How side-chain changes affect a nanobody against UPF0250 protein E4656_11525

The target is UPF0250 protein E4656_11525 from Oceanospirillales, and the sequence shown may be one domain of it.

Target sequence: MNEQPRPEIEFPCADYPIKVVGDAGQNFRSQVVTVLERLAVEFSDSMREAPSRNGRFVSLTIFITAEHEEQLKDINGQLRRLDCVRMVL
Starting nanobody: QVQLQESGGGLVQAGGSLRLSCAASAAISSFYILGWYRQAPGKERAAAAAALSSGNTNAADSVKGRFTISRDNAKNTVYLQMNSLKPEDTAVYYCAAFRGYYDPNDYWGQGTQVTVSS

A model of the two together, with the target as the first chain:
Amino acid sequence: MNEQPRPEIEFPCADYPIKVVGDAGQNFRSQVVTVLERLAVEFSDSMREAPSRNGRFVSLTIFITAEHEEQLKDINGQLRRLDCVRMVL
Amino acid sequence: QVQLQESGGGLVQAGGSLRLSCAASAAISSFYILGWYRQAPGKERAAAAAALSSGNTNAADSVKGRFTISRDNAKNTVYLQMNSLKPEDTAVYYCAAFRGYYDPNDYWGQGTQVTVSS
């Protein structure tokens, strides 16, 4: 049974999107930004925020230059620890 | 209450090197993130480099390959080795420590000036 991996992302990867979904109206954006700043992870000014259909959740798409896979795991792990964050993609 | 004290700043010519030290009054092994943050004149404070308790490090794009952060848990000290310095690196450099995203208090040093002349 030969599973051929798909081409992996080459690092560094510019404009790598991280999507963060969390509770609306809870300083969501500022908390996410604070985590990235504490981690010394730079992100693009082109960050996008969109509400859910019923307004309960908000999604934030953040673009970074991803340097390696472990960095992505670190970012994901720290964002998931925020009480306001429900999902990180 | 944790106190952080920076040292090692100063005036250096472009292309030179400096090593910043940050001594902590409590065991640094208890901090999830230890980092160096800098504020250039007229700009907001921005991260330069961070060391995670996992042993992984991150650095801002503008300093990658030039700045190296390291921890010495036995000495309760974090270091920033700065090589190939540029005038753009001129800033006040702050050491900061975070126990995790649940800690209600940020721990910051008073800052040390780094000035890079052309």

Residues are numbered sequentially along each chain, so the nanobody numbers do not follow an antibody scheme. Structures and outcomes alike are computed here; nothing about binding has been measured.

The site on the target combines helix residues, among them Gln31, Val35, Arg38, Leu39, Glu70, Gln71, Asp74, Gln78 and Arg81, with loop residues such as Ala40, Glu42, Glu67, Leu82 and Asp83. It offers greasy patches, two arginines and several acids. In the starting model, the nanobody's Ile33 and Phe98 lie against target Arg38, and its Asp106 forms a salt bridge with that same arginine. Binder Tyr32 rests on Gln78, Tyr101 covers Arg81 and Leu82, Asn58 reaches Leu39 and Ala40, and Lys64 pairs with Glu67. Each round below is compared with the incumbent, the best design so far.

1. What happens when Thr57, in CDR2, becomes aspartate (T57D)? The change is expected to reduce affinity, so the starting design remains the incumbent. Thr57 makes only slight contact with target His68, and with Asp57 the model no longer places the nanobody confidently. So little contact is at stake that the interface does not explain the result.

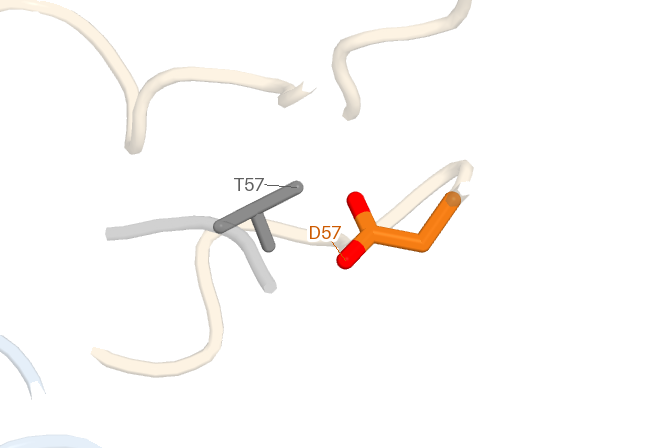
Close-up of T57D laid onto the earlier design's pose, with the old side chain gray and the new one orange; no target residue, which would be blue, is close enough to be drawn. Only one of the repeated predictions is pictured each time, with dashes for its possible hydrogen bonds; the discussion ignores those that don't recur across predictions.

2. What does Y32D do, replacing a CDR1 tyrosine with aspartate? It is expected to enhance affinity by a large margin, and the design carrying Y32D becomes the incumbent. Tyr32 rests on target Gln78; Asp32 instead forms a salt bridge with target Arg81. Nearby, the binder's Asn58 gains an H-bond to Gln71. The likely reason is charge: a negative side chain suits a positive arginine.

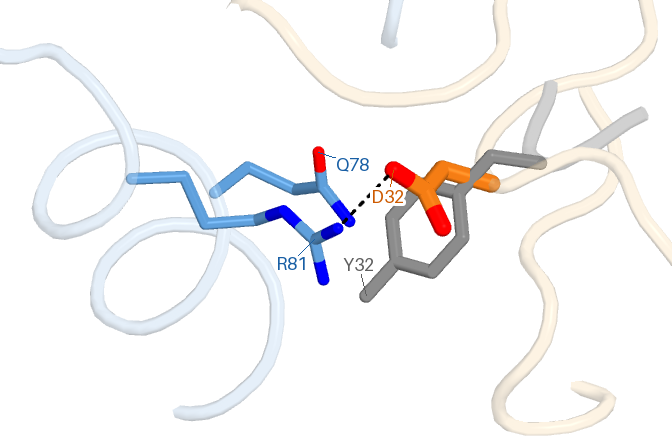
Close-up of Y32D, with target residues Gln78 and Arg81.

3. How does the design respond when Tyr101, in CDR3, loses its hydroxyl (Y101F)? Affinity is expected to improve, and Y101F joins Y32D in the incumbent. Tyr101 packs against target Arg81 and Leu82, whereas Phe101 covers Gln31, Thr34, Val35, Arg38 and Leu82. The neighboring Tyr102 also gains H-bonds to Gln31 and to the backbone of Asp83, along with packing on Leu82. A less polar ring probably suits this partly greasy surface better.

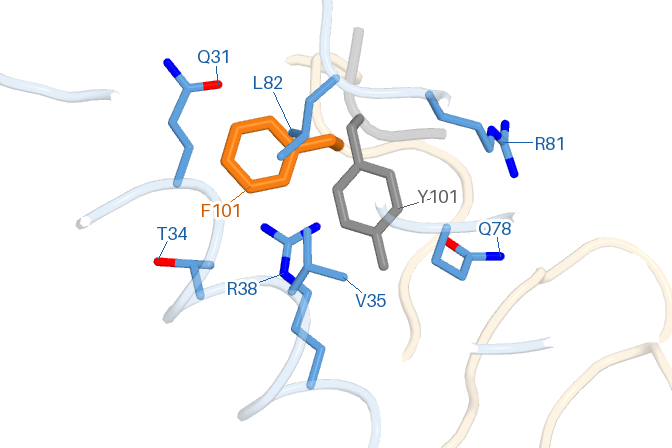
Close-up of Y101F, with target residues Gln31, Thr34, Val35, Arg38, Gln78, Arg81 and Leu82.

4. What if CDR2 and CDR3 change together, as N58Y/F98Y/G100A? The combination is expected to reduce affinity severely, and the incumbent stays. Asn58 H-bonds to target Gln71 and to the backbone of Leu39; Tyr58 gives up both, turning to His68, Gln71 and Asp74. Tyr98 still packs on Arg38, and Ala100 has no steady contact. Binder Ser54 also loses its H-bond to Asp74, and Phe101 its hold on Gln31 and Thr34. The loss cannot be pinned on any single change.

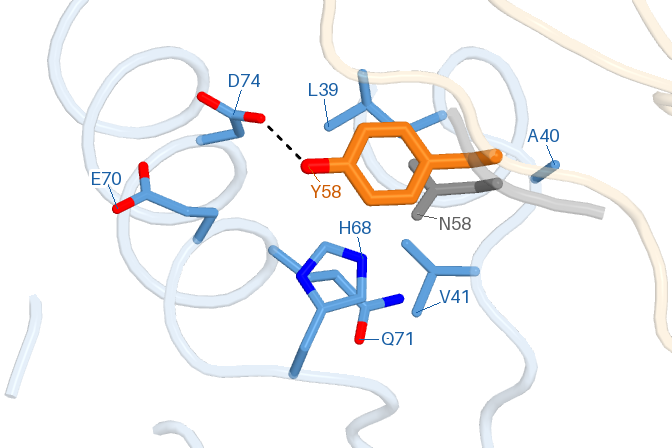
Close-up of N58Y, with target residues Leu39, Ala40, Val41, His68, Glu70, Gln71 and Asp74.

5. What does S53D do on its own in CDR2? It is expected to reduce affinity greatly, leaving the incumbent in place. Ser53 has no steady contact with the target, and Asp53 leaves the model without a placement it can trust. With no contact lost and none reliably gained, the interface gives no clear reason.

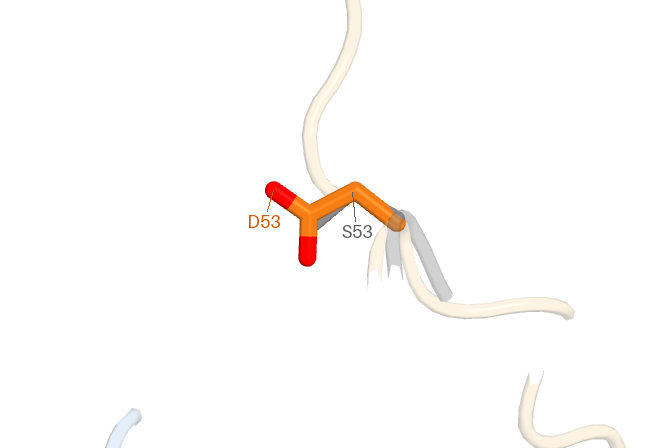
Close-up of S53D laid onto the earlier design's pose; no target residue is close enough to be drawn.

6. And when Asn58 of CDR2 is exchanged for an acid of similar size (N58D)? Here too a large loss of affinity is expected, and the incumbent is kept. Asn58 packs on target Ala40 and H-bonds to Gln71 and to the backbone of Leu39. With Asp58, the predicted placement becomes unreliable. A charged carboxylate is probably a poor substitute for the neutral amide that makes those H-bonds.

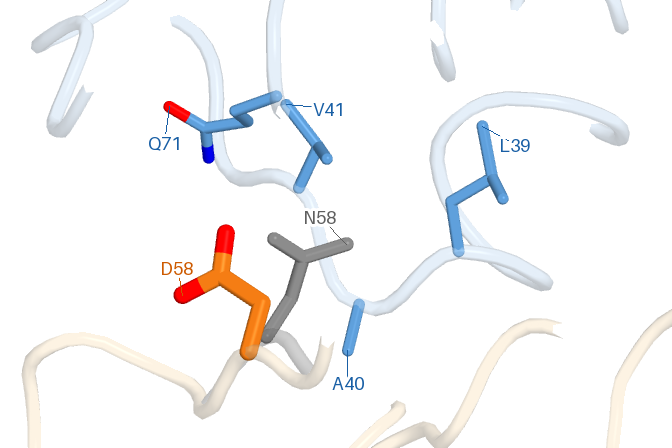
Close-up of N58D laid onto the earlier design's pose, with target residues Leu39, Ala40, Val41 and Gln71.

7. Is the aromatic ring of Phe98, in CDR3, replaceable by leucine (F98L)? The prediction is a plain reduction in affinity, and the incumbent stands. Both side chains pack on target Arg38, but with Leu98 the neighboring Tyr102 loses its H-bonds to Gln31 and to the backbone of Asp83, as well as its packing on Asp83. Perhaps the flat ring covers the arginine better than a branched chain.

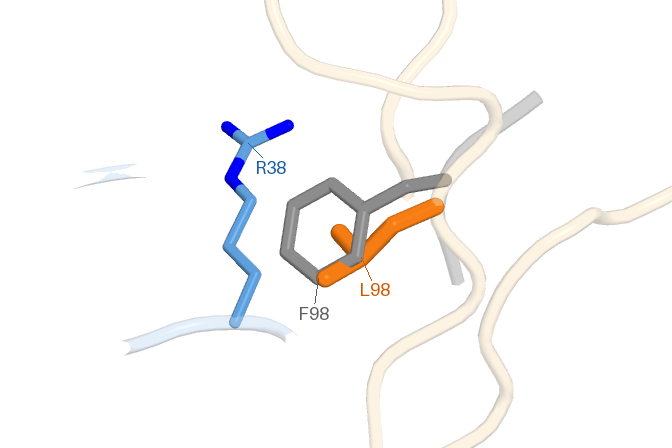
Close-up of F98L, with target residue Arg38.

8. What becomes of S30D/L52S/S53D, one change in CDR1 and two in CDR2? Together they are expected to enhance affinity, and all three join Y32D and Y101F in the incumbent. Asp30 makes no steady contact. Leu52 packs on target Leu39 and Asp74, while Ser52 H-bonds to Asp74. Asp53 now H-bonds to Gln78 and forms a salt bridge with Arg81, an attraction of opposite charges that may account for part of the gain. S53D fails alone in round 5, so its benefit appears to depend on one or both of its partners; which one is not resolved.

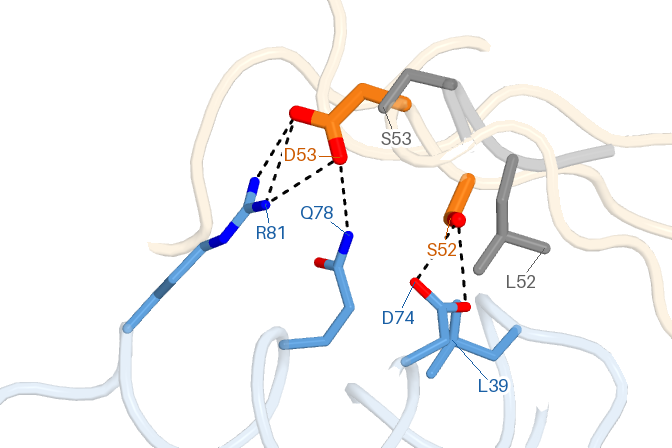
Close-up of L52S and S53D, with target residues Leu39, Asp74, Gln78 and Arg81.

9. How does I33L/N58R/F101Y fare, spread across all three CDRs? It is expected to reduce affinity by a wide margin, and the incumbent remains. Leu33 keeps only Arg38 of the three target residues Ile33 packs on, losing Leu39 and Gln78. Arg58 retains the H-bond to Gln71 but not the one to the backbone of Leu39. Tyr101 gives up Gln31, Thr34 and Leu82, and Tyr102 loses both its H-bonds. The three changes cannot be separated, though each disturbs contacts.

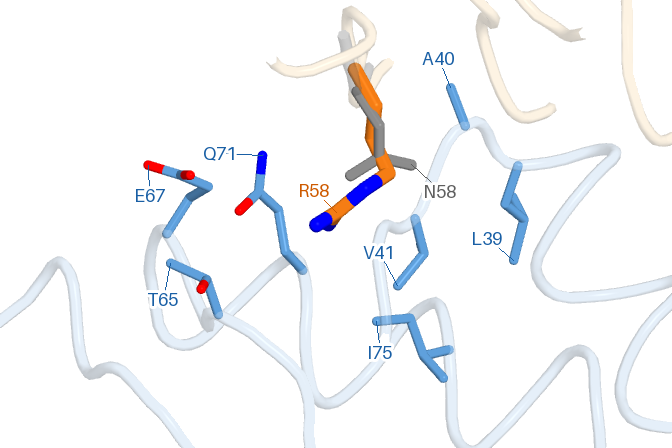
Close-up of N58R, with target residues Leu39, Ala40, Val41, Thr65, Glu67, Gln71 and Ile75.

10. Does an acid at position 98 of CDR3 (F98D) suit the arginine it faces? Affinity is expected to fall sharply, so the incumbent keeps Phe98. Phe98 packs on target Arg38, but Asp98 hardly meets it, and Phe101 loses its contacts with Gln31, Thr34 and Val35. Opposite charge is evidently not enough in this model; the spot seems to need the bulk of a nonpolar ring.

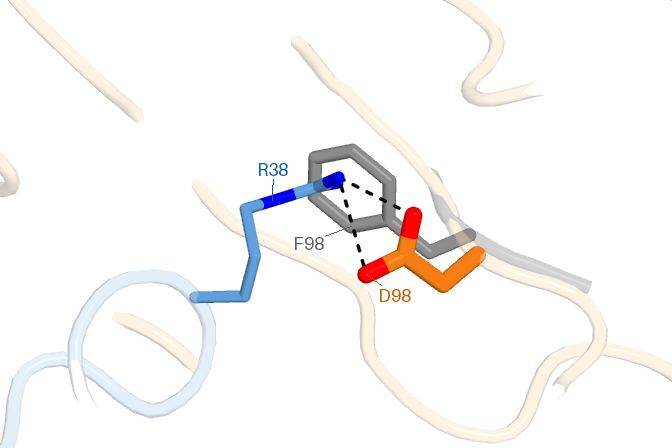
Close-up of F98D, with target residue Arg38.

11. What follows when Ile33 of CDR1 becomes arginine (I33R)? A large reduction in affinity is expected, and the incumbent is unchanged. Ile33 packs on target Arg38, Leu39 and Gln78, and Arg33 leaves no dependable placement at the site. A charged chain probably cannot replace the greasy one here, least of all beside another arginine.

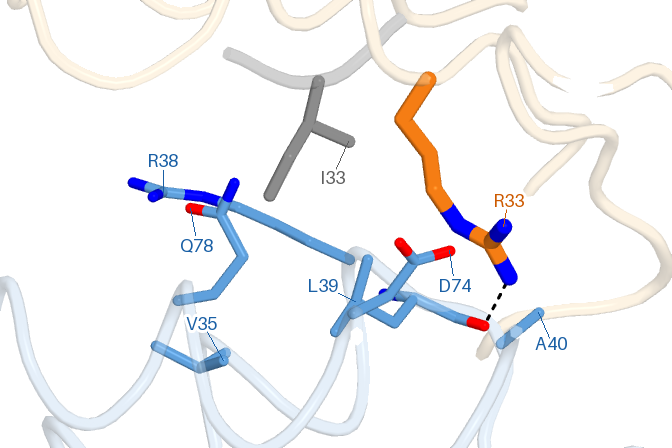
Close-up of I33R, with target residues Val35, Arg38, Leu39, Ala40, Asp74 and Gln78.

12. What is the effect of S54D in CDR2? It is expected to reduce affinity heavily, and the incumbent holds. Ser54 H-bonds to target Asp74. Asp54 would set a second negative charge beside that acid, and the model loses confidence in where the nanobody sits. Repulsion between like charges is the likely cause.

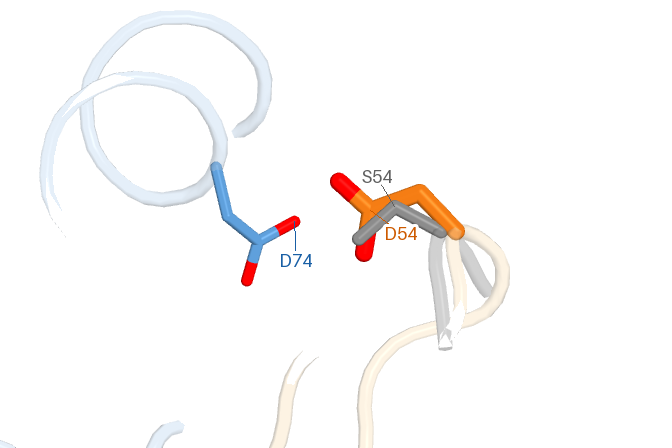
Close-up of S54D laid onto the earlier design's pose, with target residue Asp74.

13. Can Phe101 of CDR3 give way to the larger tryptophan (F101W)? Affinity is expected to stay about the same, so the incumbent is retained. Phe101 spreads over target Gln31, Thr34, Val35 and Leu82, while Trp101 keeps only Leu82. Tyr102 also loses its H-bonds and its packing on Leu82. These losses would suggest a weaker design, so the contacts do not explain the near tie.

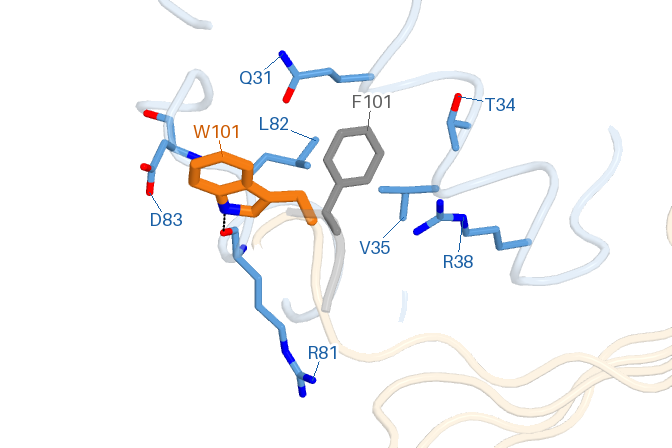
Close-up of F101W, with target residues Gln31, Thr34, Val35, Arg38, Arg81, Leu82 and Asp83.

14. And if the same Phe101 becomes leucine (F101L)? Again little difference in affinity is expected, and the incumbent stays. Leu101 still packs on target Gln31, Thr34 and Leu82, missing only Val35, while Tyr102 loses its packing on Leu82. Leucine is nonpolar too, which probably lets it stand in for the ring.

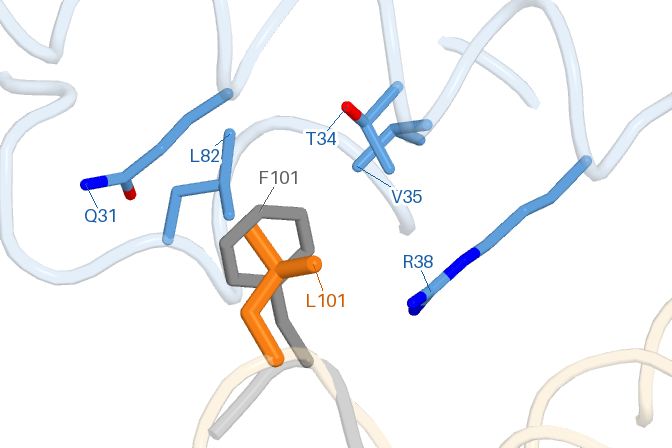
Close-up of F101L, with target residues Gln31, Thr34, Val35, Arg38 and Leu82.

15. What does N56W/F98S/Y102L do, with one change in CDR2 and two in CDR3? The set is expected to reduce affinity drastically, and the incumbent survives. Asn56 H-bonds to the backbone of target Glu70; Trp56 exchanges this for an H-bond to Asp74 and broader packing on Leu39, His68, Glu70, Gln71 and Asp74. Ser98, however, scarcely reaches Arg38, and Leu102 loses every steady contact Tyr102 makes with Gln31, Leu82 and Asp83. The added tryptophan contacts do not rescue the set, but its separate effect is unknown.

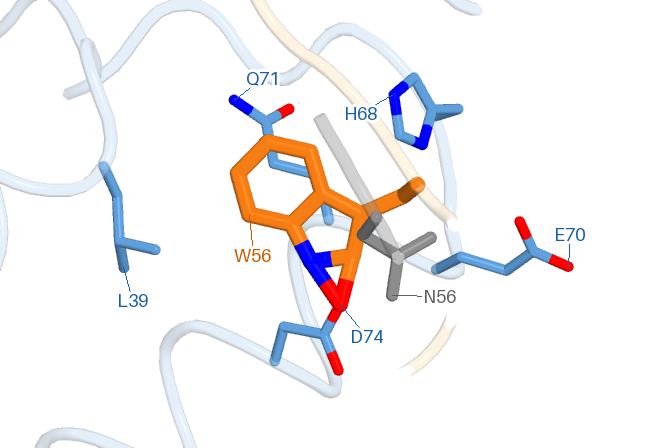
Close-up of N56W, with target residues Leu39, His68, Glu70, Gln71 and Asp74.

16. What if Asp32 of CDR1 returns to the original tyrosine (D32Y)? Affinity is expected to be practically unchanged, and the incumbent keeps Asp32. Asp32 has a salt bridge with target Arg81 and a backbone H-bond to Gln78; Tyr32 merely packs on Arg81. The same exchange matters greatly in round 2, before Asp53 is present. Possibly Asp53, which also pairs with Arg81, now makes the charge at position 32 less important.

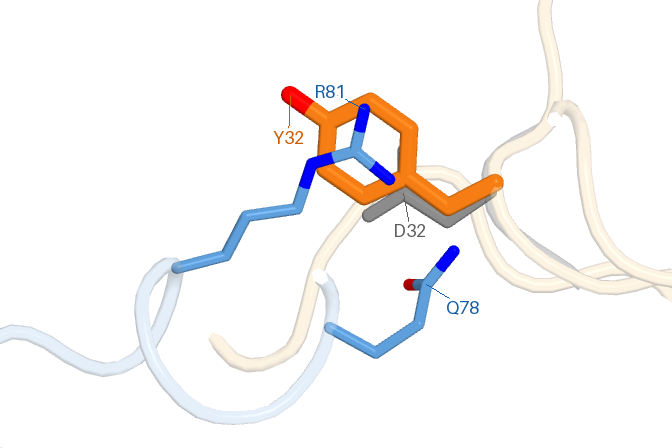
Close-up of D32Y, with target residues Gln78 and Arg81.

17. How does Ile33 of CDR1 compare with an acid (I33D)? The acid is expected to reduce affinity by a large amount, so the incumbent stays as it is. The packing of Ile33 on target Arg38, Leu39 and Gln78 has no reliable replacement, because the model finds no trustworthy placement with Asp33. Even with Arg38 close by, a charged group seems unsuited to a spot filled by a nonpolar one.

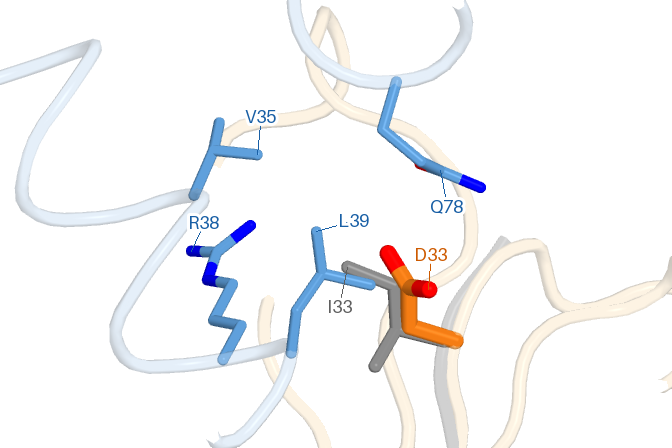
Close-up of I33D laid onto the earlier design's pose, with target residues Val35, Arg38, Leu39 and Gln78.

18. Is threonine, smaller and more polar, a fair exchange for that isoleucine (I33T)? It is expected to reduce affinity, though less severely than either charged residue, and the incumbent remains. Thr33 still packs on target Arg38 and Leu39 and gains an H-bond to Gln78, but Asp53 loses its own H-bond to Gln78. The smaller nonpolar surface is a probable reason.

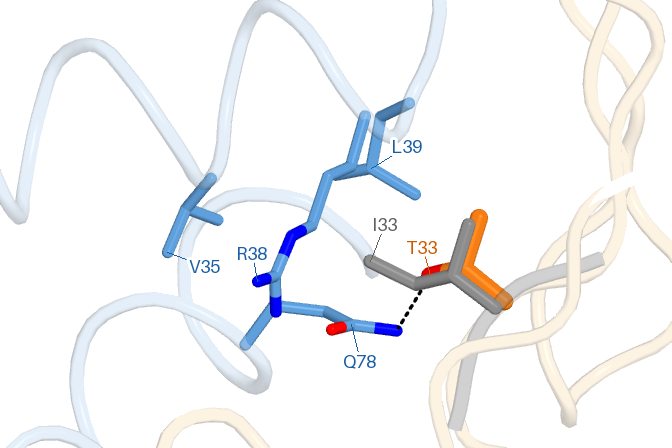
Close-up of I33T, with target residues Val35, Arg38, Leu39 and Gln78.

19. What does a shorter side chain do at position 58 of CDR2 (N58S)? Affinity is expected to drop, and the incumbent keeps Asn58. Ser58 packs on target Ala40 but loses Val41 and the H-bonds to Gln71 and to the backbone of Leu39. Phe101 gains packing on Arg38, while Tyr102 loses Leu82. Serine is probably too short to replace what asparagine reaches.

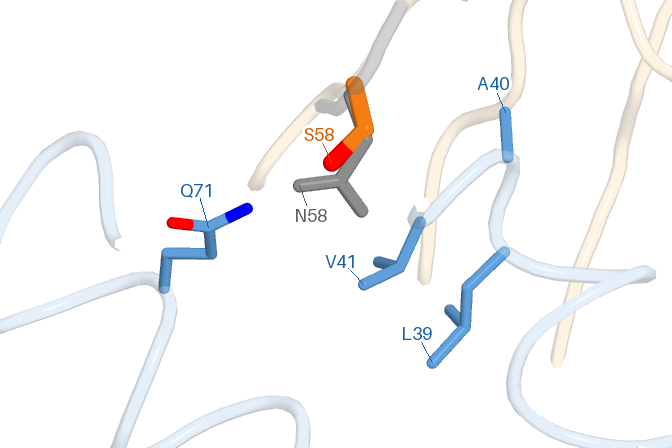
Close-up of N58S, with target residues Leu39, Ala40, Val41 and Gln71.

The overall best is therefore the incumbent from round 8, which carries S30D/Y32D/L52S/S53D/Y101F. It is predicted to bind far better than the starting design, and its modelled interface is confident.

Final nanobody: QVQLQESGGGLVQAGGSLRLSCAASAAISDFDILGWYRQAPGKERAAAAAASDSGNTNAADSVKGRFTISRDNAKNTVYLQMNSLKPEDTAVYYCAAFRGFYDPNDYWGQGTQVTVSS

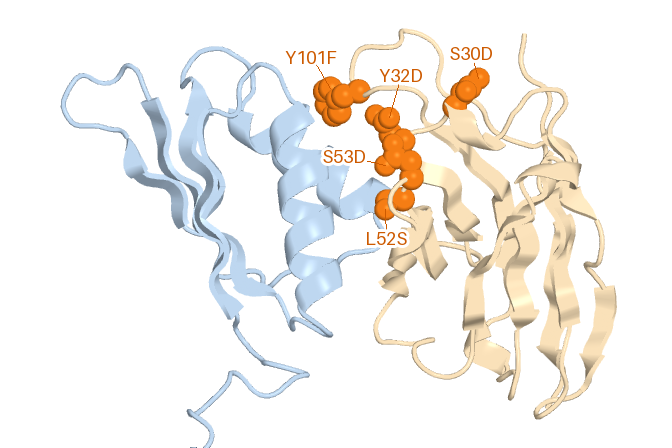
The whole final complex, with the target pale blue, the binder pale orange, and the side chains that differ from the start shown as orange spheres.

What does this target want from a binder? The predictions favor a nonpolar core with charges placed selectively around it. At position 33, isoleucine against Arg38, Leu39 and Gln78 is preferred to threonine, and far preferred to arginine or aspartate. At 98, phenylalanine on Arg38 outdoes leucine and, by far, aspartate. Position 101 favors phenylalanine over tyrosine, but tolerates tryptophan or leucine about equally well.

Position 58 calls for asparagine, whose H-bonds to Gln71 and the Leu39 backbone are not both kept by any replacement. Serine and aspartate do worse there by themselves; tyrosine and arginine appear only in losing combinations.

Negative charge is favored where it can meet Arg81. Asp32 helps greatly at first, but matters little once Asp53 is in place. Asp53 itself is favored only alongside S30D and L52S, whose separate shares remain unknown. Acids are best avoided at 33, 57, 58 and 98, and at 54, where Asp74 lies close. Tyr102 and Asn56 make useful-looking contacts, but they change only in combination, so their individual worth stays open.